Researcher: An asparagine in a helix, just past an aspartate and a leucine, marks this site on a muconolactone Delta-isomerase family protein from Actinomycetes. The binder is a nanobody, numbered sequentially along its chain.

Target: MEFLVSISLDLNRVPEGQREALLAAEREAALRLGAEGVIVRMWRVRGEARTVGVWRAESDGDLDAALGRLPLRPWLEVTATALEEHYADPGR

Starting nanobody: QVQLVESGGGLVQPGGSLRLSCAASGSVDIILLMGWYRQAPGEQRESVASMSLDGSTKYADSVKGRFTISRDNAKNTVALQMNSLKPEDTAVYYCHAFIEDEIGMREYWGQGTQVTVSS

Here is the predicted structure of the unmutated complex.
């Protein structure tokens, strides 16, 4: 099951002394989720501190658990939309 | 790579004003956070003001109501309007940014500009 996930971050909300370490850990966690096939695709919205991606999970609950593996999760604003296959999808 | 270049420091009398400016140049993809720190002799470096890409601001308590941060995302610049300056504001002011480039998110610092508030 795939989800369209939008994630935005305001670094001012992140504790000042933790920002560099949390950003590095976030990158490593995102790379691991990508290697596991949980993050399928990801893009930065041009000119914004926001990413949009396709995530794969078995349920809404499994998606929430995967998002919880991101070190910055307490400060992220996340929206997710469950997706279905479309007959006209060129990637099917 | 990326450079942060400050300007606008100087000597001013108590109660006066200064405007600091900082420009980011080089291979800049996106600046998530841009702002100012300061360090007085014998003191630890402290955050003064910062502005996120979406316009969220944060100020040190000691400067609230006197300092105003502004940002021009198209020019990759940040400015600090400093009003009602006090001798306690005397410090080297450093431009600071979190900038994403092709290899990741990195922290950048300017070389600093001196602000001196003295009669």
């Amino acid at each position: 099951m795939e989800f369209l996930v939008s994630i935005s971050l305001d670094l001012n909300r992140v504790p000042e002394g933790q920002r560099e370490a949390l950003l590095a850990a976030e990158r490593e966690a995102a790379l691991r989720l990508g290697a596991e096939g949980v993050i399928v695709r990801m893009w930065r919205v041009r000119g914004e501190a926001r990413t949009v991606g396709v995530w794969r999970a078995e349920s809404d609950g499994d998606l929430d658990a995967a998002l919880g593996r991101l070190p910055l999760r307490p400060w992220l604003e996340v929206t997710a939309t469950a997706l279905e296959e479309h007959y006209a999808d060129p990637g099917r | 790579q990326v450079q942060l270049v400050e300007s606008g420091g100087g000597l001013v009398q108590p109660g006066g004003s200064l405007r600091l400016s900082c420009a980011a140049s080089g291979s800049v993809d996106i600046i998530l956070l841009m702002g100012w720190y300061r360090q007085a002799p014998g003191e630890q470096r402290e955050s003064v003001a910062s502005m996120s890409l979406d316009g969220s601001t944060k100020y040190a308590d000691s400067v609230k109501g006197r300092f105003t941060i502004s940002r021009d995302n198209a020019k990759n610049t940040v400015a600090l309007q400093m009003n009602s300056l006090k001798p306690e504001d005397t410090a080297v002011y450093y431009c600071h940014a979190f900038i994403e480039d092709e290899i990741g998110m990195r922290e950048y610092w300017g070389q600093g500009t001196q602000v001196t508030v003295s009669s």

Modeller: Every structure and outcome here is computed, and none is measured. Each mutant is compared with the template, the best design so far. Mutations are always in the binder, and the residues they contact are the target's.

Researcher: Take S52H+F98L+E107Y. Ser52 grazes the target's Asp10 and Asn12, Phe98 rests on Leu11, Arg19, Glu20 and Leu23, and Glu107 lies near the like-charged Glu20. Does binding improve?

Modeller: No, predicted binding declines sharply, and no reliable pose emerges. Leucine may cover the target's helices less well, or histidine may crowd Asp10.

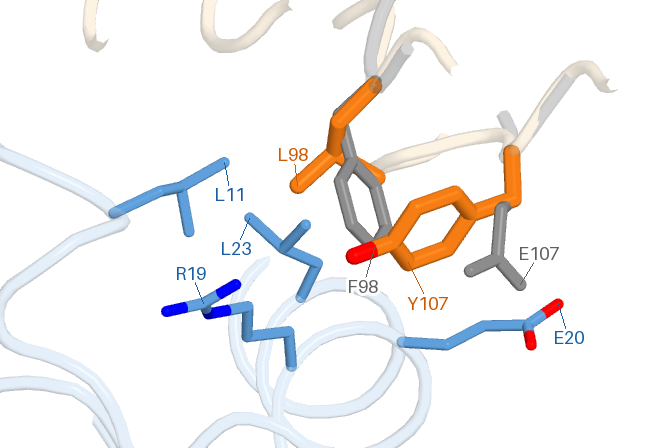
F98L+E107Y overlaid on the template's pose near Leu11, Arg19, Glu20 and Leu23, with old side chains gray, new ones orange and target residues blue. Throughout, dashed lines are the polar contacts of just the one model drawn; the text follows the consensus of the predictions, so the two can differ.

Researcher: In L33M+L53Y+S56E, Leu33 touches the target's Leu11, Leu53 meets Glu48 and Ala49, and Ser56 hydrogen-bonds to Asp10 and Asn12. Is this a stronger binder?

Modeller: No, it is predicted to be far weaker, with no dependable placement. Glutamate beside the target's Asp10 could replace a hydrogen bond with repulsion.

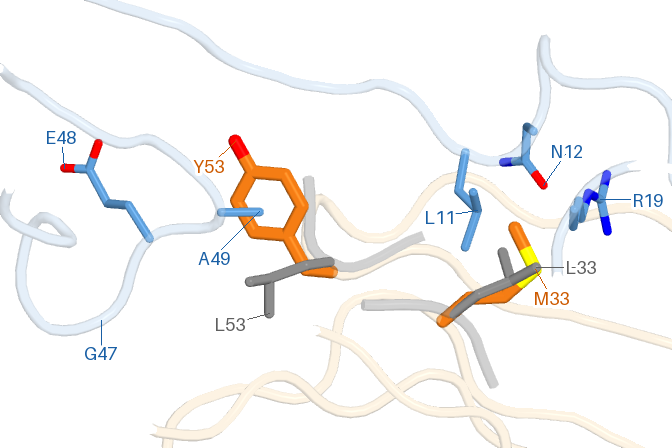
L53Y+L33M near the target's Leu11, Asn12, Glu48 and Ala49.

Researcher: S52R+D54T+S56E changes both those serines and Asp54, which shares a charge with the target's nearby Asp10. Does recognition improve?

Modeller: No, modelled recognition worsens greatly, and the pose is again uncertain. Two long side chains probably fit poorly here, outweighing any relief from removing Asp54.

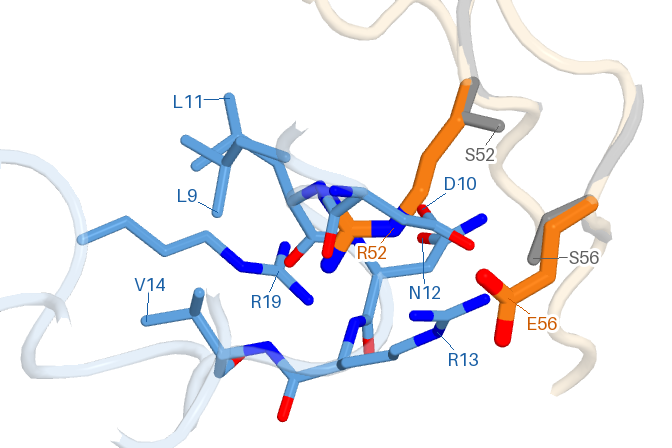
S52R+S56E overlaid on the template's pose around the target's Asp10 and Asn12.

Researcher: Ile30 leans on the target's Arg44 and Glu48, Phe98 covers the helical patch, and Ile103 brushes Arg27. Is I30V+F98W+I103D beneficial, detrimental or neutral?

Modeller: Beneficial by prediction, so it becomes the template. Trp98 keeps all four partners, Val30 keeps only Arg44, and Asp103 still just brushes Arg27, while the binder's Leu32 loses Leu11. The larger ring may cover the patch better, though nothing isolates its share.

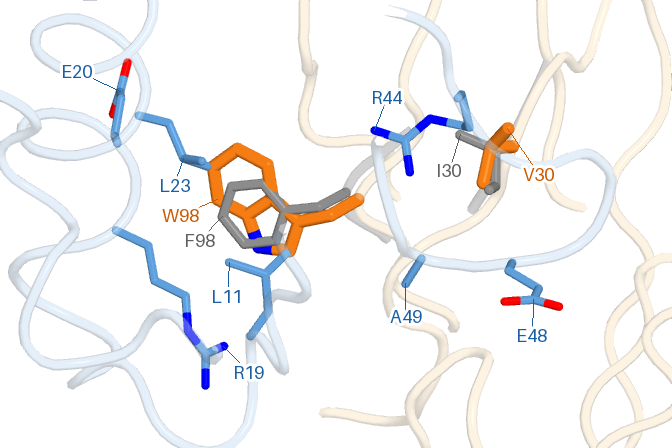
F98W+I30V with the target's Leu11, Arg19, Glu20, Leu23 and Arg44.

Researcher: Asp29 has no steady partner, Leu53 meets the target's Glu48 and Ala49, and Met105 touches Leu23. Would D29F+L53P+M105I hurt the grip?

Modeller: No, the predicted grip improves, and this is the new template. Phe29 lies against Arg44, plausibly helping, since aromatic rings pair well with arginine. Pro53 keeps Ala49, Ile105 keeps Leu23, and Val30 shifts to Glu48 and Ala49. The binder's Ser52 gains a hydrogen bond to Asp10 as Ser56 loses its bonds.

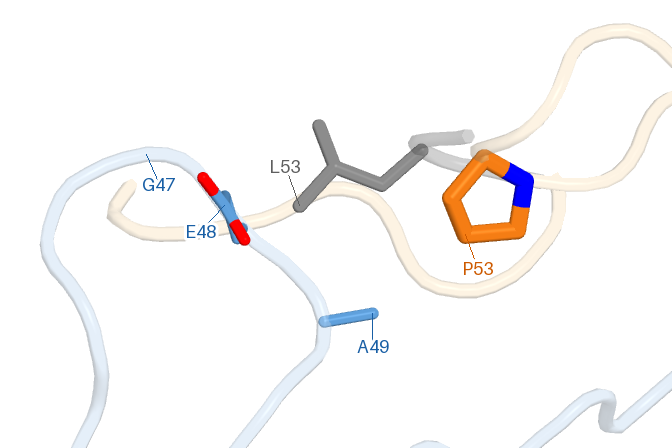
L53P beside the target's Gly47, Glu48 and Ala49.

Researcher: In V28I+P53I+D54A+E107Q, Val28 and Asp54 lack steady contacts, Pro53 touches the target's Ala49, and Glu107 still faces Glu20. Is binding better than the template's?

Modeller: Yes, computed binding improves, and all four carry forward. Gln107 hydrogen-bonds to Glu20, likely turning repulsion into attraction. Ile28 and Ala54 have no steady partners, and Ile53 only skims Gly47 and Ala49. The binder's Ser56 bonds to Asp10 and Asn12 again, while Val30 loosens and Ser52 loses a bond to Asn12.

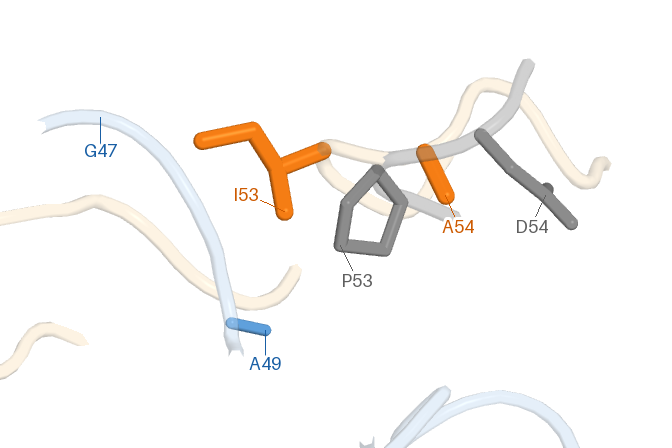
P53I+D54A near the target's Gly47 and Ala49.

Researcher: Val30 skims the target's Arg44, Gly47 and Glu48, Leu32 rests on Leu11 and Ala49, and Ser50 and Ser56 both bond to Asn12. Is V30I+L32A+S50G+S56G stronger?

Modeller: No, it is weaker in the model. Ile30 gains packing, but Ala32 hardly reaches Leu11, and the glycines keep only the backbone bond from position 56 to Asn12. Losing two hydroxyls and a leucine probably outweighs the gain.

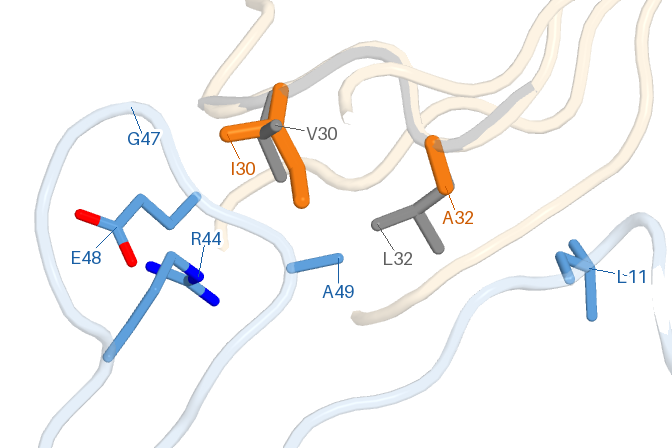
V30I+L32A with the target's Leu11, Gly47, Glu48 and Ala49.

Researcher: Ser52 and Ser56 both bond to the target's Asp10, and Asp103 brushes Arg27. Does S52H+S56D+D103N improve recognition?

Modeller: No, predicted recognition is much worse. His52 bonds to the backbone of Leu9, Asp56 presses against Asp10, and Asn103 has no steady partner. Trading two hydrogen bonds to Asp10 for a like charge is the likely cost.

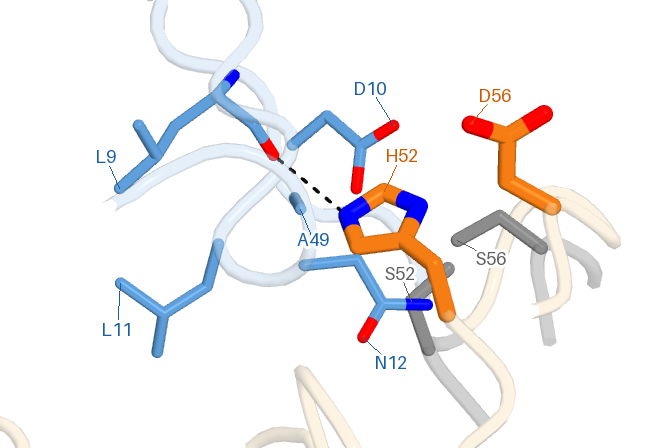
S52H+S56D around the target's Leu9, Asp10 and Asn12.

Researcher: Leu32 touches the target's Leu11 and Ala49, Ser52 bonds to Asp10, Lys58 bonds to Asn12's backbone, and Glu100 forms a salt bridge with Arg44. Which label fits L32P+S52P+K58I+E100A?

Modeller: Strongly detrimental in the prediction, with no credible pose. Three polar partners vanish together, and the prolines may distort their loops.

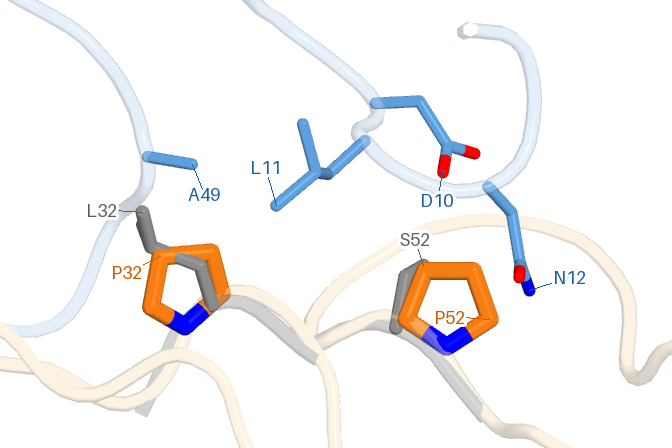
L32P+S52P overlaid on the template's pose near the target's Asp10, Leu11, Asn12 and Ala49.

Researcher: Leu33 lies against the target's Leu11 and Asn12, Ser52 holds Asp10, and Glu100 pairs with Arg44. Would L33K+S52I+E100R weaken the grip?

Modeller: Yes, the expected loss is large, and the binder finds no convincing position. Presumably lysine suits Leu11 poorly and arginine repels Arg44, while isoleucine offers Asp10 no hydroxyl.

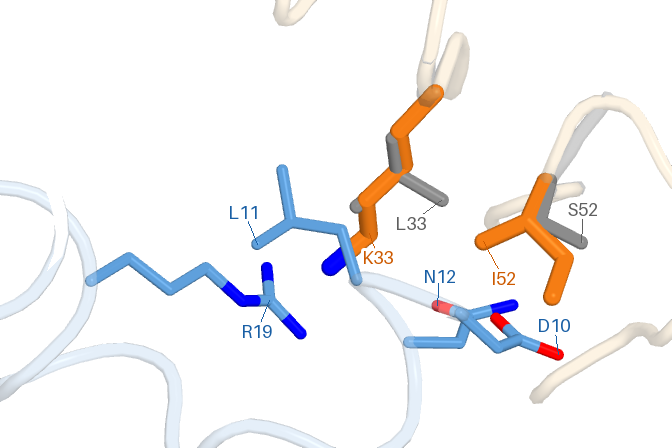
L33K+S52I overlaid on the template's pose near the target's Asp10, Leu11, Asn12 and Arg19.

Researcher: In L33T+S50E+T57V, Leu33 has those same partners, Ser50 bonds to the target's Asn12, and Thr57 grazes it. Does binding improve?

Modeller: No, modelled binding declines. Glu50 gains a salt bridge with Arg19 but loses the bond to Asn12, Thr33 keeps only Leu11, and Val57 remains marginal. The bridge apparently cannot repay those losses.

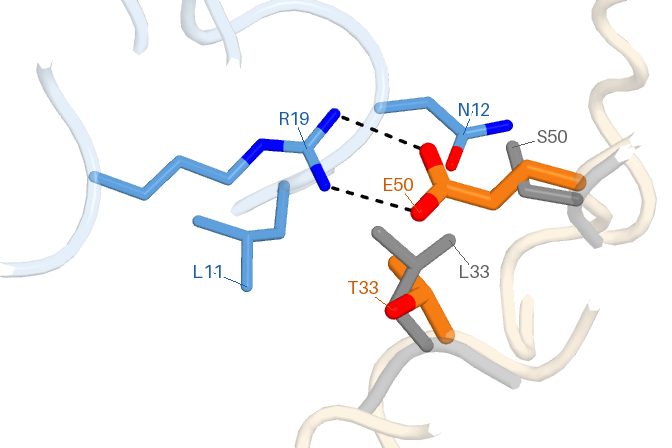
L33T+S50E with the target's Leu11, Asn12 and Arg19.

Researcher: S50T+S56R+E100K alters two serines bonded to the target's Asn12, plus the partner of Arg44. Is it stronger?

Modeller: No, it is predicted to be much weaker. Thr50 keeps its bond, and Arg56 forms a salt bridge with Asp10 but approaches the target's Arg13. Lys100 faces Arg44, so two new repulsions may be responsible.

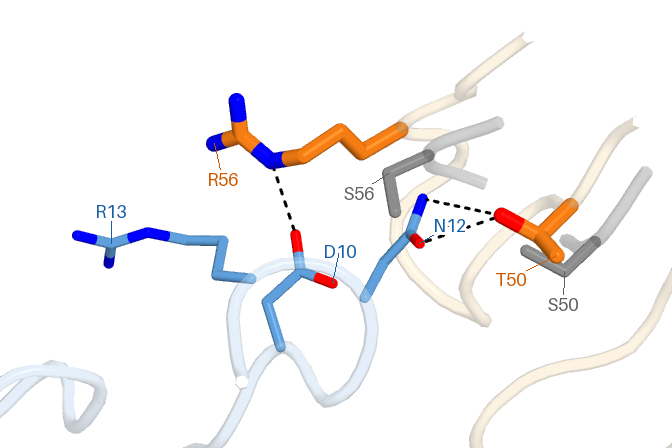
S56R+S50T with the target's Asp10, Asn12 and Arg13.

Researcher: Phe29 rests on the target's Arg44, Val30 skims the nearby loop, and Ser56 and Lys58 hold Asn12. Does F29V+V30D+S56T+K58R improve recognition?

Modeller: No, computed recognition worsens. Val29 still touches Arg44, Asp30 bonds to Gly47's backbone, and Arg58 keeps hold of Asn12. Thr56 retains Asp10 but loses its side-chain bond to Asn12, which may matter, as may the missing ring.

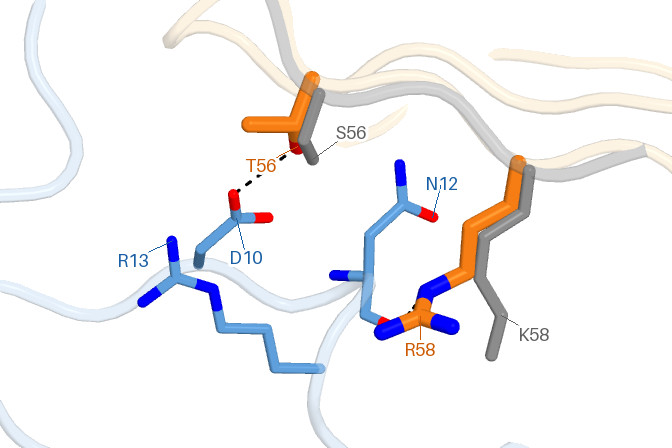
S56T+K58R near the target's Asp10, Asn12 and Arg13.

Researcher: Ser52 bonds to the target's Asp10, Ile53 skims Gly47 and Ala49, and Trp98 spans the helical patch. How would you label S52L+I53S+W98L?

Modeller: Heavily detrimental by prediction, without a trustworthy pose. As with the earlier Leu98 mutant, Ser52 changes too, so the lost ring and the lost hydroxyl are both suspects.

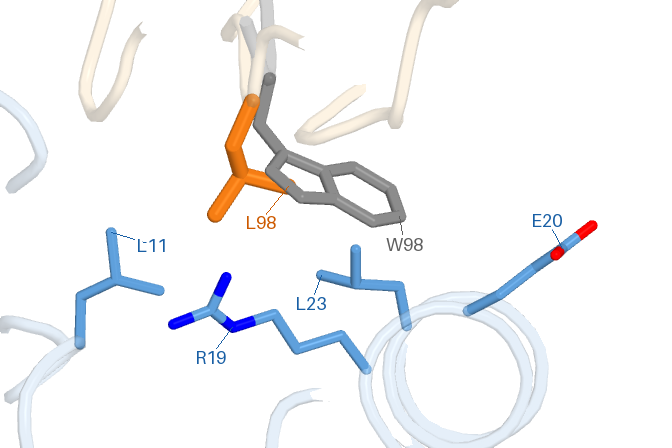
W98L against the target's Leu11, Arg19, Glu20 and Leu23.

Researcher: Ser56 and Lys58 bond to the target's Asn12, and Gln107 to Glu20. Would S56T+K58D+Q107V hurt?

Modeller: Yes, the modelled grip weakens. Thr56 again loses the side-chain bond to Asn12, Asp58 scarcely reaches it, and Val107 has no steady partner. Those hydrogen bonds seem worth more than removing a positive charge near Arg19.

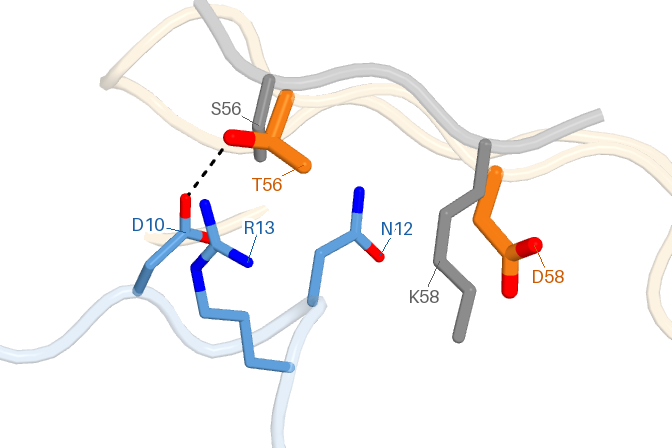
S56T+K58D near the target's Asp10, Asn12 and Arg13.

Researcher: In L32F+L33V+I53R+E100L, both leucines touch the target's Leu11, Ile53 skims the loop, and Glu100 pairs with Arg44. Does binding improve?

Modeller: No, predicted binding falls steeply. Phe32 and Val33 keep their partners, and Arg53 only brushes Gly47. Leu100 touches Arg44 without a salt bridge, probably a major cost. The binder's Ser56 and Gln107 also each lose a bond.

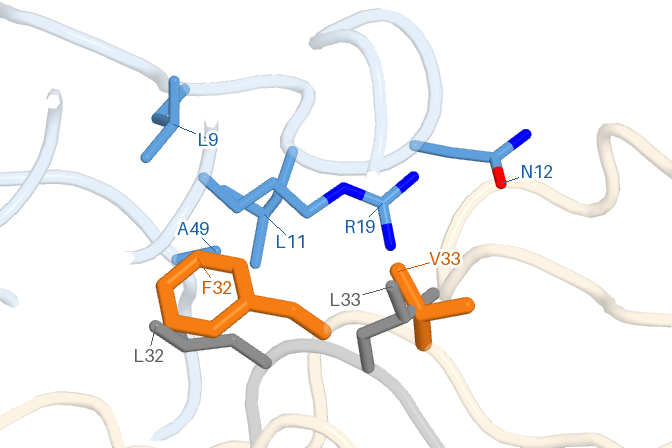
L32F+L33V around the target's Leu11, Asn12 and Ala49.

Researcher: Phe29 and Glu100 meet the target's Arg44, Leu32 rests on Leu11 and Ala49, and Ser52 bonds to Asp10. Is F29Y+L32F+S52T+E100N stronger?

Modeller: No, it is far weaker in the model. Both rings keep the old contacts, but Thr52 trades the Asp10 bond for packing on Asn12, and Asn100 hardly reaches Arg44. The binder's Leu33 and Ser56 also loosen from Asn12. The lost polar pairings are the likeliest explanation.

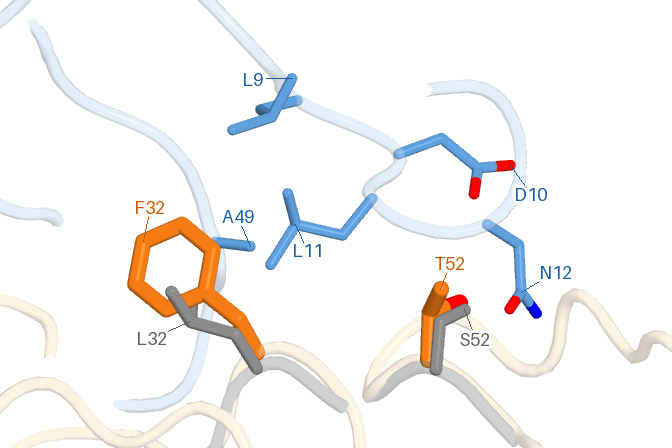
L32F+S52T near the target's Asp10, Leu11, Asn12 and Ala49.

Researcher: Which design is best overall?

Modeller: The template carrying V28I+D29F+I30V+L53I+D54A+F98W+I103D+M105I+E107Q. It has a confidently modelled interface and is predicted to bind far better than the start.

Its sequence: QVQLVESGGGLVQPGGSLRLSCAASGSIFVILLMGWYRQAPGEQRESVASMSIAGSTKYADSVKGRFTISRDNAKNTVALQMNSLKPEDTAVYYCHAWIEDEDGIRQYWGQGTQVTVSS

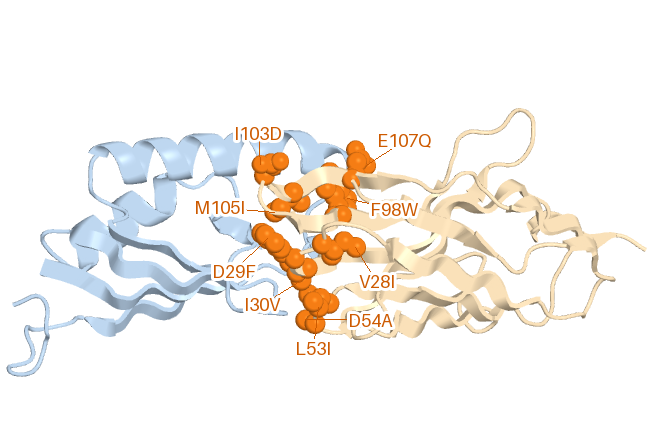
The final complex, with the target pale blue, the binder pale orange and side chains that differ from the start as orange spheres.

Researcher: What does this target want from a binder?

Modeller: Mutations come in groups, so each preference is an inference. Around the target's Asp10 and Asn12, the predictions favor small hydrogen-bonding side chains, namely the binder's Ser50, Ser52 and Ser56, supported by Lys58. On the hydrophobic patch around the target's Leu11 and Leu23, they favor Leu32, Leu33, Ile105 and a large aromatic such as Trp98. The target's Arg44 suits the acidic Glu100 and the ring of Phe29, and its Glu20 suits the neutral donor Gln107.

The predictions argue against bulk at binder position 52, charge at 56, shrinking 98 and giving up the acid at 100. Every mutant that replaces Ser52 or Glu100 fares far worse, and a new salt bridge elsewhere does not rescue either mutant that gains one.